Scientist: The target is phosphohistidine phosphatase SixA from Myxococcia: MDLFLIRHAIAEERRAGLPDADRQLTDTGRQRFEQMVEGLERGDIRFDRVYTSPWARAVQTAELLAPVNDGKLIATEGLAHSPAPAFFASLEGQTIACVGHEPWMSDTLALLTTGEPDGTWVRFKKGAIAWLRGEPAPASMHLRALWIWKGHQRMQFA

The starting nanobody, numbered sequentially along its chain, is: QVQLQESGGGLVQPGGSLRLSCTASESLSKLSSVGWYRQISGKERELVARIETQGRYTDYSDSVKGRFTITRDNTKNTVYLQMNSLKRGDTAVYYCNADEYSGGRGYQIWGQGTQVTVSS

Folding the sequences together gives this model.
């Protein structure tokens, strides 16, 4: 399977009176992530399923994938926090996006590629996209690419 | 619902130090993050520092970077704010704040506040 791990795009700053789960994307965050989606579209990437953390900034990021999503968009609390290894084995689809948060995104990438859930050697910027291929289990996937916004014009799929 | 109790405020001279504590009534793992806001007289509450309850991320306002350090002890359900090199401009009521996500909604939880006064 192909698994795309996506950190939510740039969101508004924390402030008193704004619960963290309700923080929304900024205009810059939306615009930059739309450019990332254009990169996916140029590469003929089509998701047959998109999963997202239920927090507003993640849902909004996932909604921006609409041009490249042929399947359902599903919000799940399993992506609000560090997902258990079994979570990924339960996903449906062959080309799947999962939208979530740091720091658990980096730890999840490490777990799926190396078997160790310590992702201190990798960092997702906001709106970054990692492409994994293999079986959705510890040490059973290969990292194919990790894109950040500054590289959006150079996204290539071999 | 989780309750937060602050302690450690007081009067201190410029250049001095204080450590604030915030103890949660339940496990920190029920919260996504815990931190501190402060209210300087006549202003709105502003973020000071924040720490995730599960993970490595900390966040600081620019005005306190390098002087304040936030840490946590999950076994005591407590978050600490070590405040060094205090300035008169740090005089404020400091509020512990936590984010909780429950029943499909986000909530902020506030402590009662503790006064910090920096004066010679």
């Amino acid at each position: 399977m192909d698994l795309f791990l996506i950190r939510h795009a740039i969101a508004e700053e924390r402030r008193a009176g704004l619960p963290d789960a309700d923080r929304q994307l900024t205009d810059t965050g939306r615009q930059r992530f739309e450019q990332m989606v254009e990169g996916l579209e140029r590469g003929d990437i089509r998701f047959d399923r998109v999963y997202t953390s239920p927090w507003a900034r993640a849902v909004q990021t996932a909604e921006l994938l609409a041009p490249v999503n042929d399947g359902k968009l599903i919000a799940t609390e399993g992506l609000a926090h560090s997902p258990a290894p079994a979570f990924f084995a339960s996903l449906e689809g062959q080309t799947i996006a999962c939208v979530g948060h740091e720091p658990w995104m980096s730890d999840t990438l490490a777990l799926l590629t190396t078997g160790e859930p310590d992702g201190t050697w990798v960092r997702f910027k906001k709106g970054a996209i990692a492409w994994l291929r293999g079986e959705p289990a510890p040490a059973s996937m290969h990292l194919r690419a990790l894109w950040i916004w500054k590289g959006h014009q150079r996204m290539q799929f071999a | 619902q989780v309750q937060l109790q602050e302690s450690g405020g007081g009067l201190v001279q410029p250049g001095g130090s204080l450590r604030l504590s915030c103890t949660a009534s339940e496990s920190l793992s029920k919260l996504s993050s815990v931190g501190w806001y402060r209210q300087i007289s006549g202003k709105e509450r502003e973020l000071v520092a924040r720490i995730e309850t599960q993970g490595r991320y900390t966040d600081y306002s620019d005005s306190v970077k390098g002087r304040f350090t936030i840490t946590r002890d999950n076994t005591k359900n407590t978050v600490y704010l070590q405040m060094n090199s205090l300035k008169r401009g740090d005089t404020a009521v400091y509020y512990c704040n936590a984010d909780e996500y429950s029943g499909g909604r986000g909530y902020q939880i506030w402590g009662q506040g503790t006064q910090v006064t920096v004066s010679s």

Colleague: All structures and binding outcomes here are computed predictions, not measurements.

Scientist: Is R56S with E100D in the nanobody a neutral change as far as binding goes?

Colleague: No, it's predicted to be very detrimental. In CDR2, R56 forms a salt bridge with target D107 and rests against target T120, while E100 in CDR3 has no steady partner. The variant has no reliable placement on the target. Losing the arginine's contacts may contribute, but the two swaps can't be separated. The starting design stays.

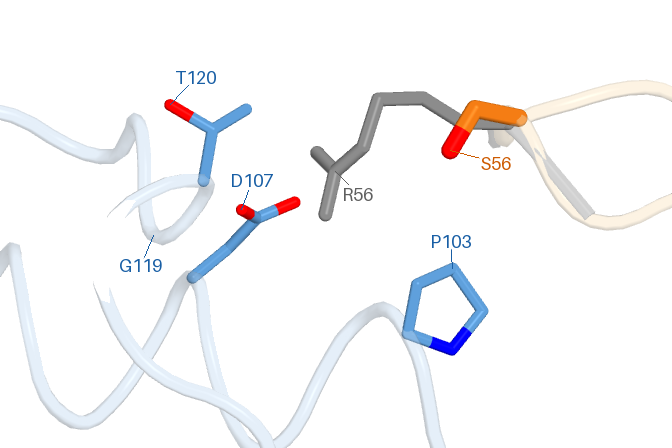
R56S overlaid on the earlier pose near target P103, D107, G119 and T120, with the old side chain gray, the new orange and target residues blue. Only one of the repeated predictions is pictured each time, with dashes for its possible hydrogen bonds; the description keeps to bonds found in a majority of the models.

Scientist: Hypothetically, would S32D with Q54K make this binder worse or better?

Colleague: Better, by prediction. In CDR1, S32 lies against target W55; aspartate keeps that contact and also meets target H81, hydrogen bonding to it. In CDR2, Q54 has no steady contact, whereas lysine grazes H81. Engaging that histidine plausibly helps, even though binder R56 loses its contacts with target D107 and T120. Both swaps carry forward.

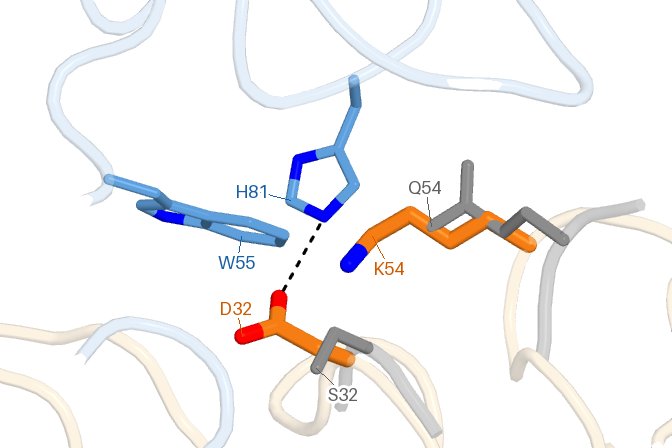
S32D and Q54K beside target W55 and H81.

Scientist: I'm worried D32A with Q108E might wreck binding. Should I be?

Colleague: Yes, binding is predicted to worsen greatly, with no dependable pose. Alanine can't make D32's hydrogen bond to target H81. In CDR3, Q108 hydrogen bonds to the target backbone at R15, G17 and L18, and glutamate lacks its amide donor. Either loss could matter, and neither swap stays.

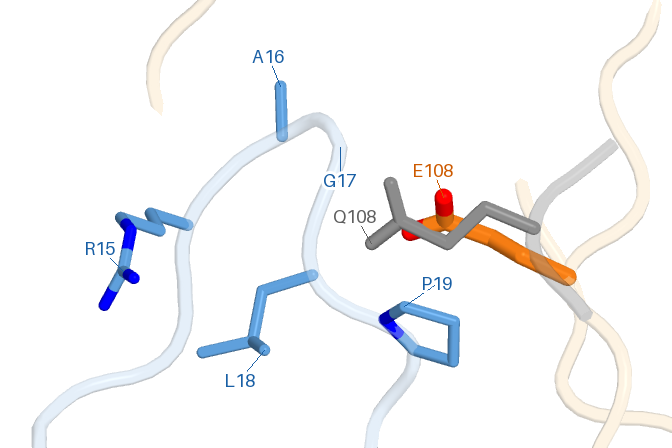
Q108E beside the target loop from R15 to P19.

Scientist: What's your best estimate of whether Y57L with Y107M strengthens, weakens or preserves binding?

Colleague: Weakens, by this prediction, so both are dropped. Leucine at CDR2 position 57 sits against target P103 as tyrosine does, and CDR3 position 107 only brushes target P19 either way. The contacts don't explain the decline.

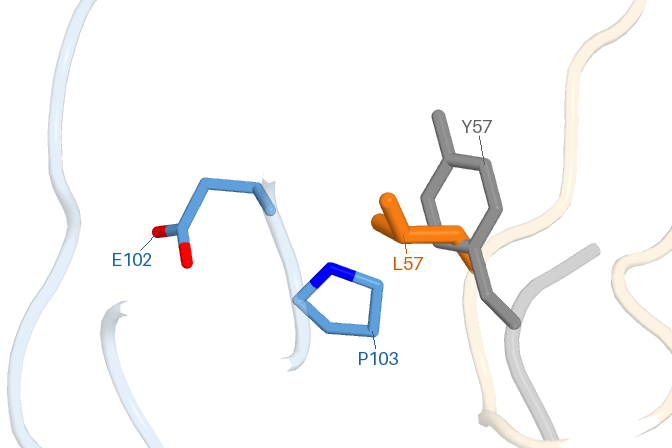
Y57L beside target E102 and P103.

Scientist: Is E100Q with Y107N neutral for binding?

Colleague: No, it's computed to be beneficial. Binder position 100 still has no steady partner, and 107 still just brushes target P19. Elsewhere, binder R56 regains its salt bridge with target D107 and settles against P103. Removing a charge and an aromatic ring from CDR3 may therefore act indirectly. This becomes the best design so far.

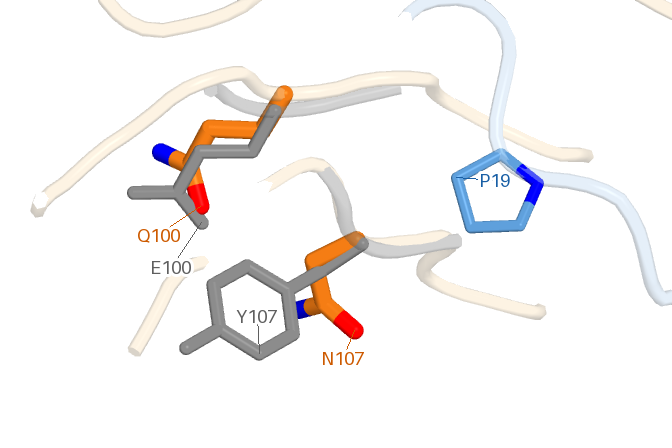
E100Q and Y107N with target P19.

Scientist: Would D32S with D99I make binding worse or better?

Colleague: Much worse, in the prediction, and the variant finds no convincing pose. D99 in CDR3 forms a salt bridge with target R14 and a hydrogen bond to the backbone of target D20. Isoleucine's nonpolar side chain can do neither. Reverting D32 may also cost the bond to target H81, so the cause could be shared. Both are discarded.

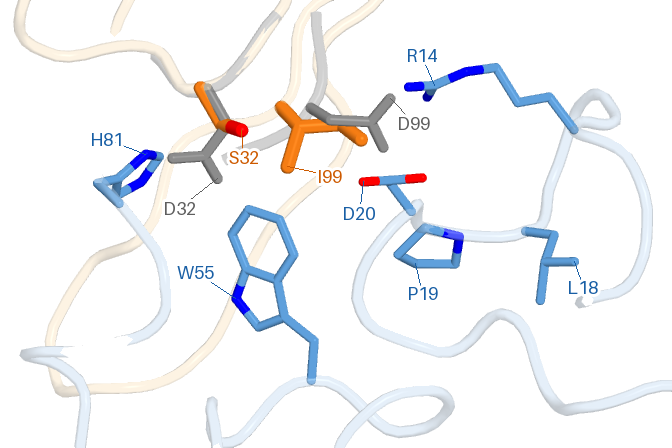
D99I and D32S overlaid on the earlier pose near target R14, D20, W55 and H81.

Scientist: Should I worry about Y57F wrecking binding?

Colleague: No, it seems to leave predicted binding about the same. Phenylalanine keeps the ring against target P103 and also touches E102, suggesting that the tyrosine hydroxyl contributes little here. With no clear gain, the best design so far keeps Y57.

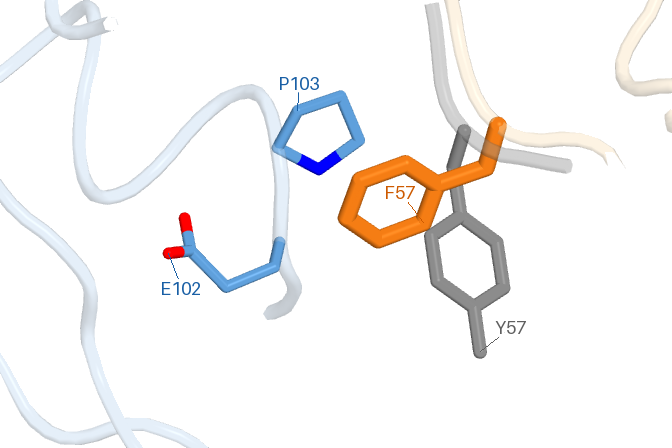
Y57F beside target E102 and P103.

Scientist: Could you estimate whether D59E strengthens, weakens or preserves binding?

Colleague: Strengthens, as modelled. Aspartate at this CDR2 position hardly reaches target R14, whereas glutamate forms a salt bridge with it. The charge is unchanged, so the extra methylene probably supplies the reach needed to pair carboxylate with arginine. E59 is kept.

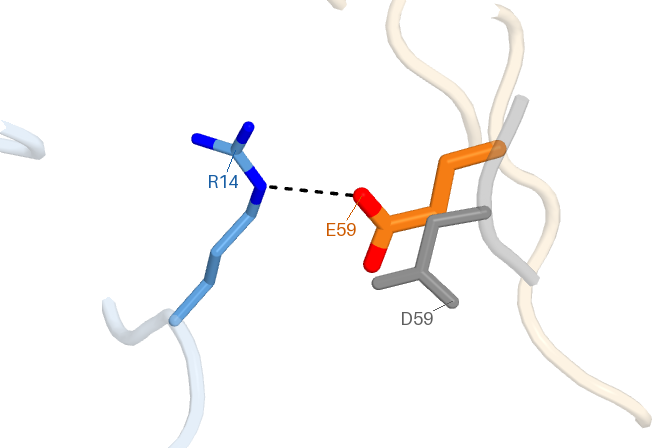
D59E beside target R14.

Scientist: As far as binding goes, is R56K with D99Y neutral?

Colleague: No, it's predicted to be severely detrimental, leaving no trustworthy pose. Lysine keeps R56's charge but may not reproduce its fit against target P103 and D107. Tyrosine puts a bulky, uncharged ring where D99 pairs with target R14. That echoes the isoleucine variant, though again a second swap clouds the cause. Neither is retained.

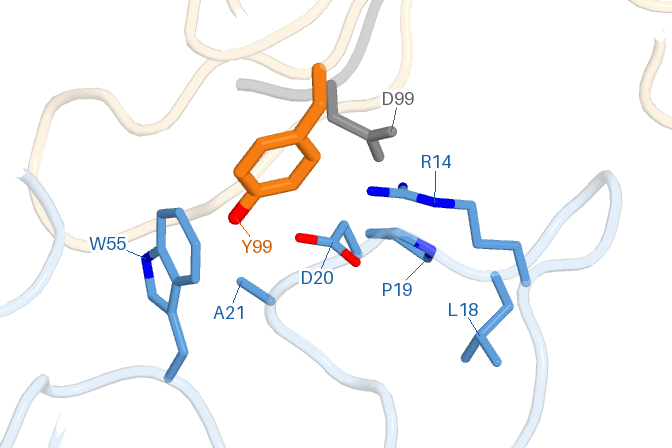
D99Y overlaid on the earlier pose near target R14, D20 and W55.

Scientist: Hypothetically, would S33Y with G103D bind worse or better?

Colleague: Far worse, by prediction. S33 in CDR1 only grazes target R14, and G103 in CDR3 has no steady contact, yet the variant can't be placed reliably. Tyrosine might crowd its surroundings, or replacing glycine might restrict the loop's shape. The best design so far stands.

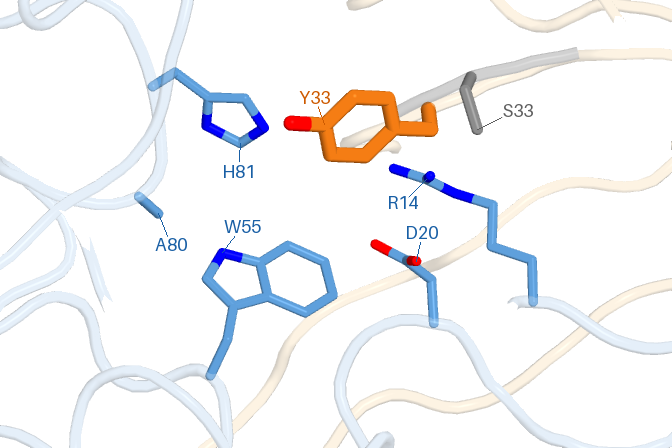
S33Y near target R14, D20, W55 and H81.

Scientist: I'm worried S33Y with Y57F might wreck binding. Should I be?

Colleague: Yes, binding is predicted to worsen sharply, so the pair is dropped. S33's light touch on target R14 and Y57's contact with target P103 give way to an uncertain pose. Since Y57F alone is roughly neutral in an earlier design, suspicion falls on fitting tyrosine at 33 among its present neighbours.

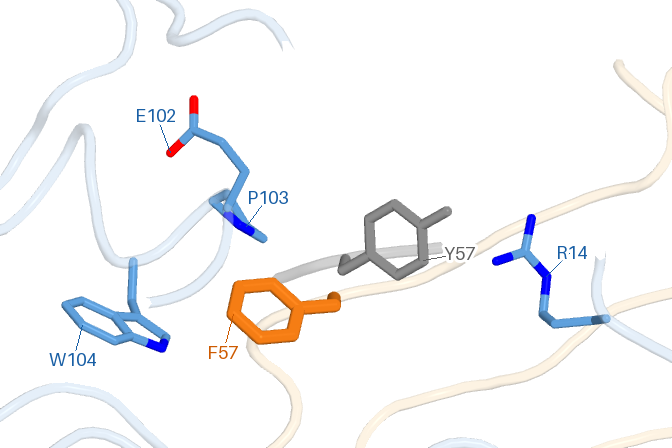
Y57F near target R14, E102, P103 and W104.

Scientist: What's your estimate for Y57R with Q108T: stronger, weaker or unchanged?

Colleague: Much weaker, as computed. Arginine at 57 still lies against target P103. Threonine at 108 keeps contact with target P19 but loses glutamine's packing and backbone hydrogen bonds at G17 and L18, probably because it is too short. Binder D99 also ends up near the like charge of target D20. Any of these changes could contribute, and neither swap stays.

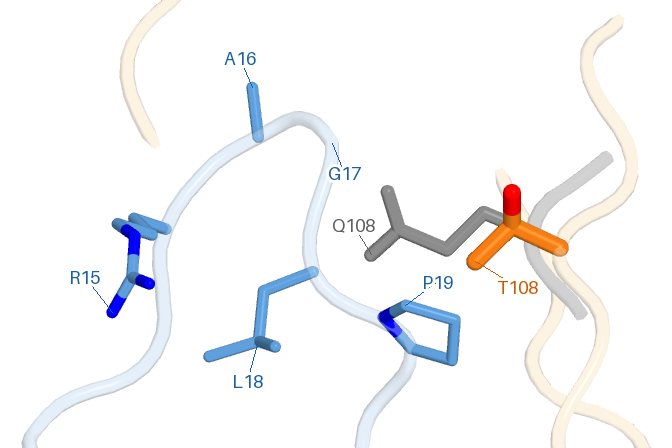
Q108T beside the target loop from R15 to P19.

Scientist: Is R56Y with Y57E a neutral change?

Colleague: No, it's expected to be detrimental. Tyrosine at 56 has no steady contact, giving up arginine's salt bridge to target D107 and its packing against P103. Glutamate at 57 still touches P103. Removing a positive charge and adding a negative one probably suits this acidic part of the target poorly. Both are set aside.

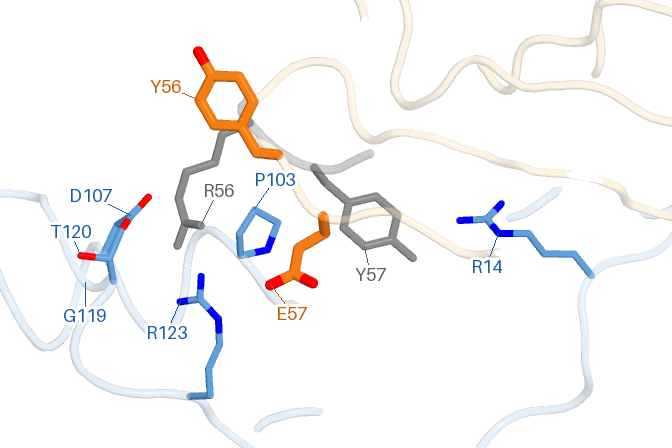
R56Y and Y57E near target R14, P103, D107 and T120.

Scientist: Would E52L with D99N make the binder worse or better?

Colleague: Far worse, according to the prediction, with no settled pose. E52 in CDR2 only skims target E102 and P103, and leucine makes that spot nonpolar. Asparagine nearly preserves D99's shape but can't form its salt bridge with target R14. That suggests the charge matters, although E52L could also be responsible. Neither carries forward.

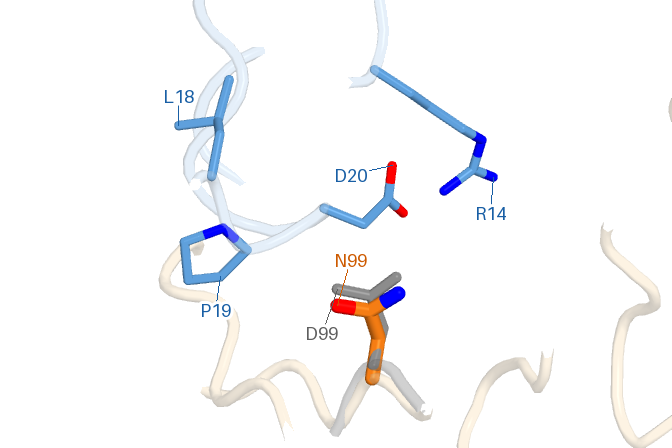
D99N overlaid on the earlier pose near target R14, L18, P19 and D20.

Scientist: Should I be worried that S33Y with R50S might wreck binding?

Colleague: No, it's predicted to enhance it. R50 in CDR2 presses against target R14, putting two positive charges together; serine replaces that with a hydrogen bond. Binder position 33 goes from grazing R14 to nestling against target D20 and W55. Binder E52 also gains packing and a hydrogen bond with target H81, and the backbone of binder G106 bonds to target D22. Since both S33Y variants that retain R50 fare badly, serine may make room for the ring as well as relieve repulsion, though no variant tests R50S alone. Both are kept.

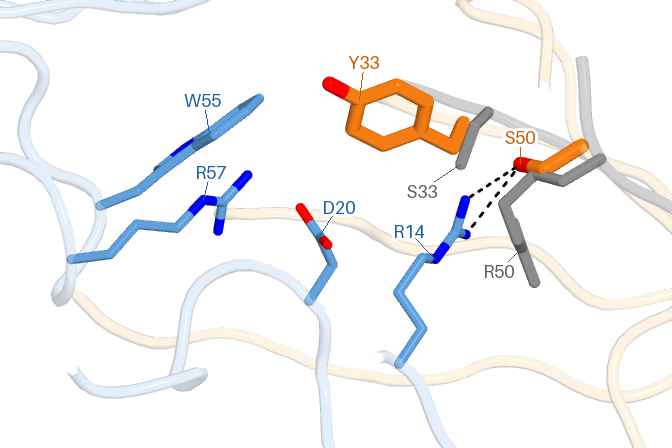
S33Y and R50S near target R14, D20, W55 and R57.

Scientist: Which design is best overall?

Colleague: The one carrying S32D, S33Y, R50S, Q54K, D59E, E100Q and Y107N. It is predicted to bind far better than the start, with a confidently modelled interface: QVQLQESGGGLVQPGGSLRLSCTASESLSKLDYVGWYRQISGKERELVASIETKGRYTEYSDSVKGRFTITRDNTKNTVYLQMNSLKRGDTAVYYCNADQYSGGRGNQIWGQGTQVTVSS

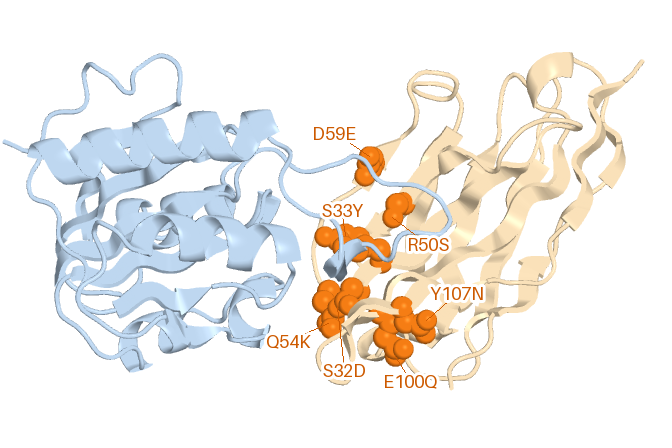
The final complex, with the target pale blue, the binder pale orange and side chains that differ from the start as orange spheres.

Scientist: So what does this target want from a binder?

Colleague: The predictions favor acidic and small polar partners around target R14: aspartate at binder 99, the longer glutamate at 59, and serine at 50. Around target W55 and H81, they favor aspartate at binder 32 and tyrosine at 33, the latter only in company with S50. Binder E52 and K54 also meet that histidine.

Along the target loop from R15 to P19, they favor glutamine at binder 108 for backbone hydrogen bonds, with framework Y37, R45 and W110 packing alongside. Binder Y101 lies against target A21, P54, W55 and E77, though neither it nor those framework residues is tested by a swap. Near target P103 and D107, the preference is for arginine at binder 56 and an aromatic ring at 57.

The changes to avoid in the binder are removing D99's charge, shortening or charging Q108, giving up R56 or the ring at 57, and adding tyrosine at 33 while R50 remains. Those warnings come from paired swaps, so each is an inference about a residue among its neighbours.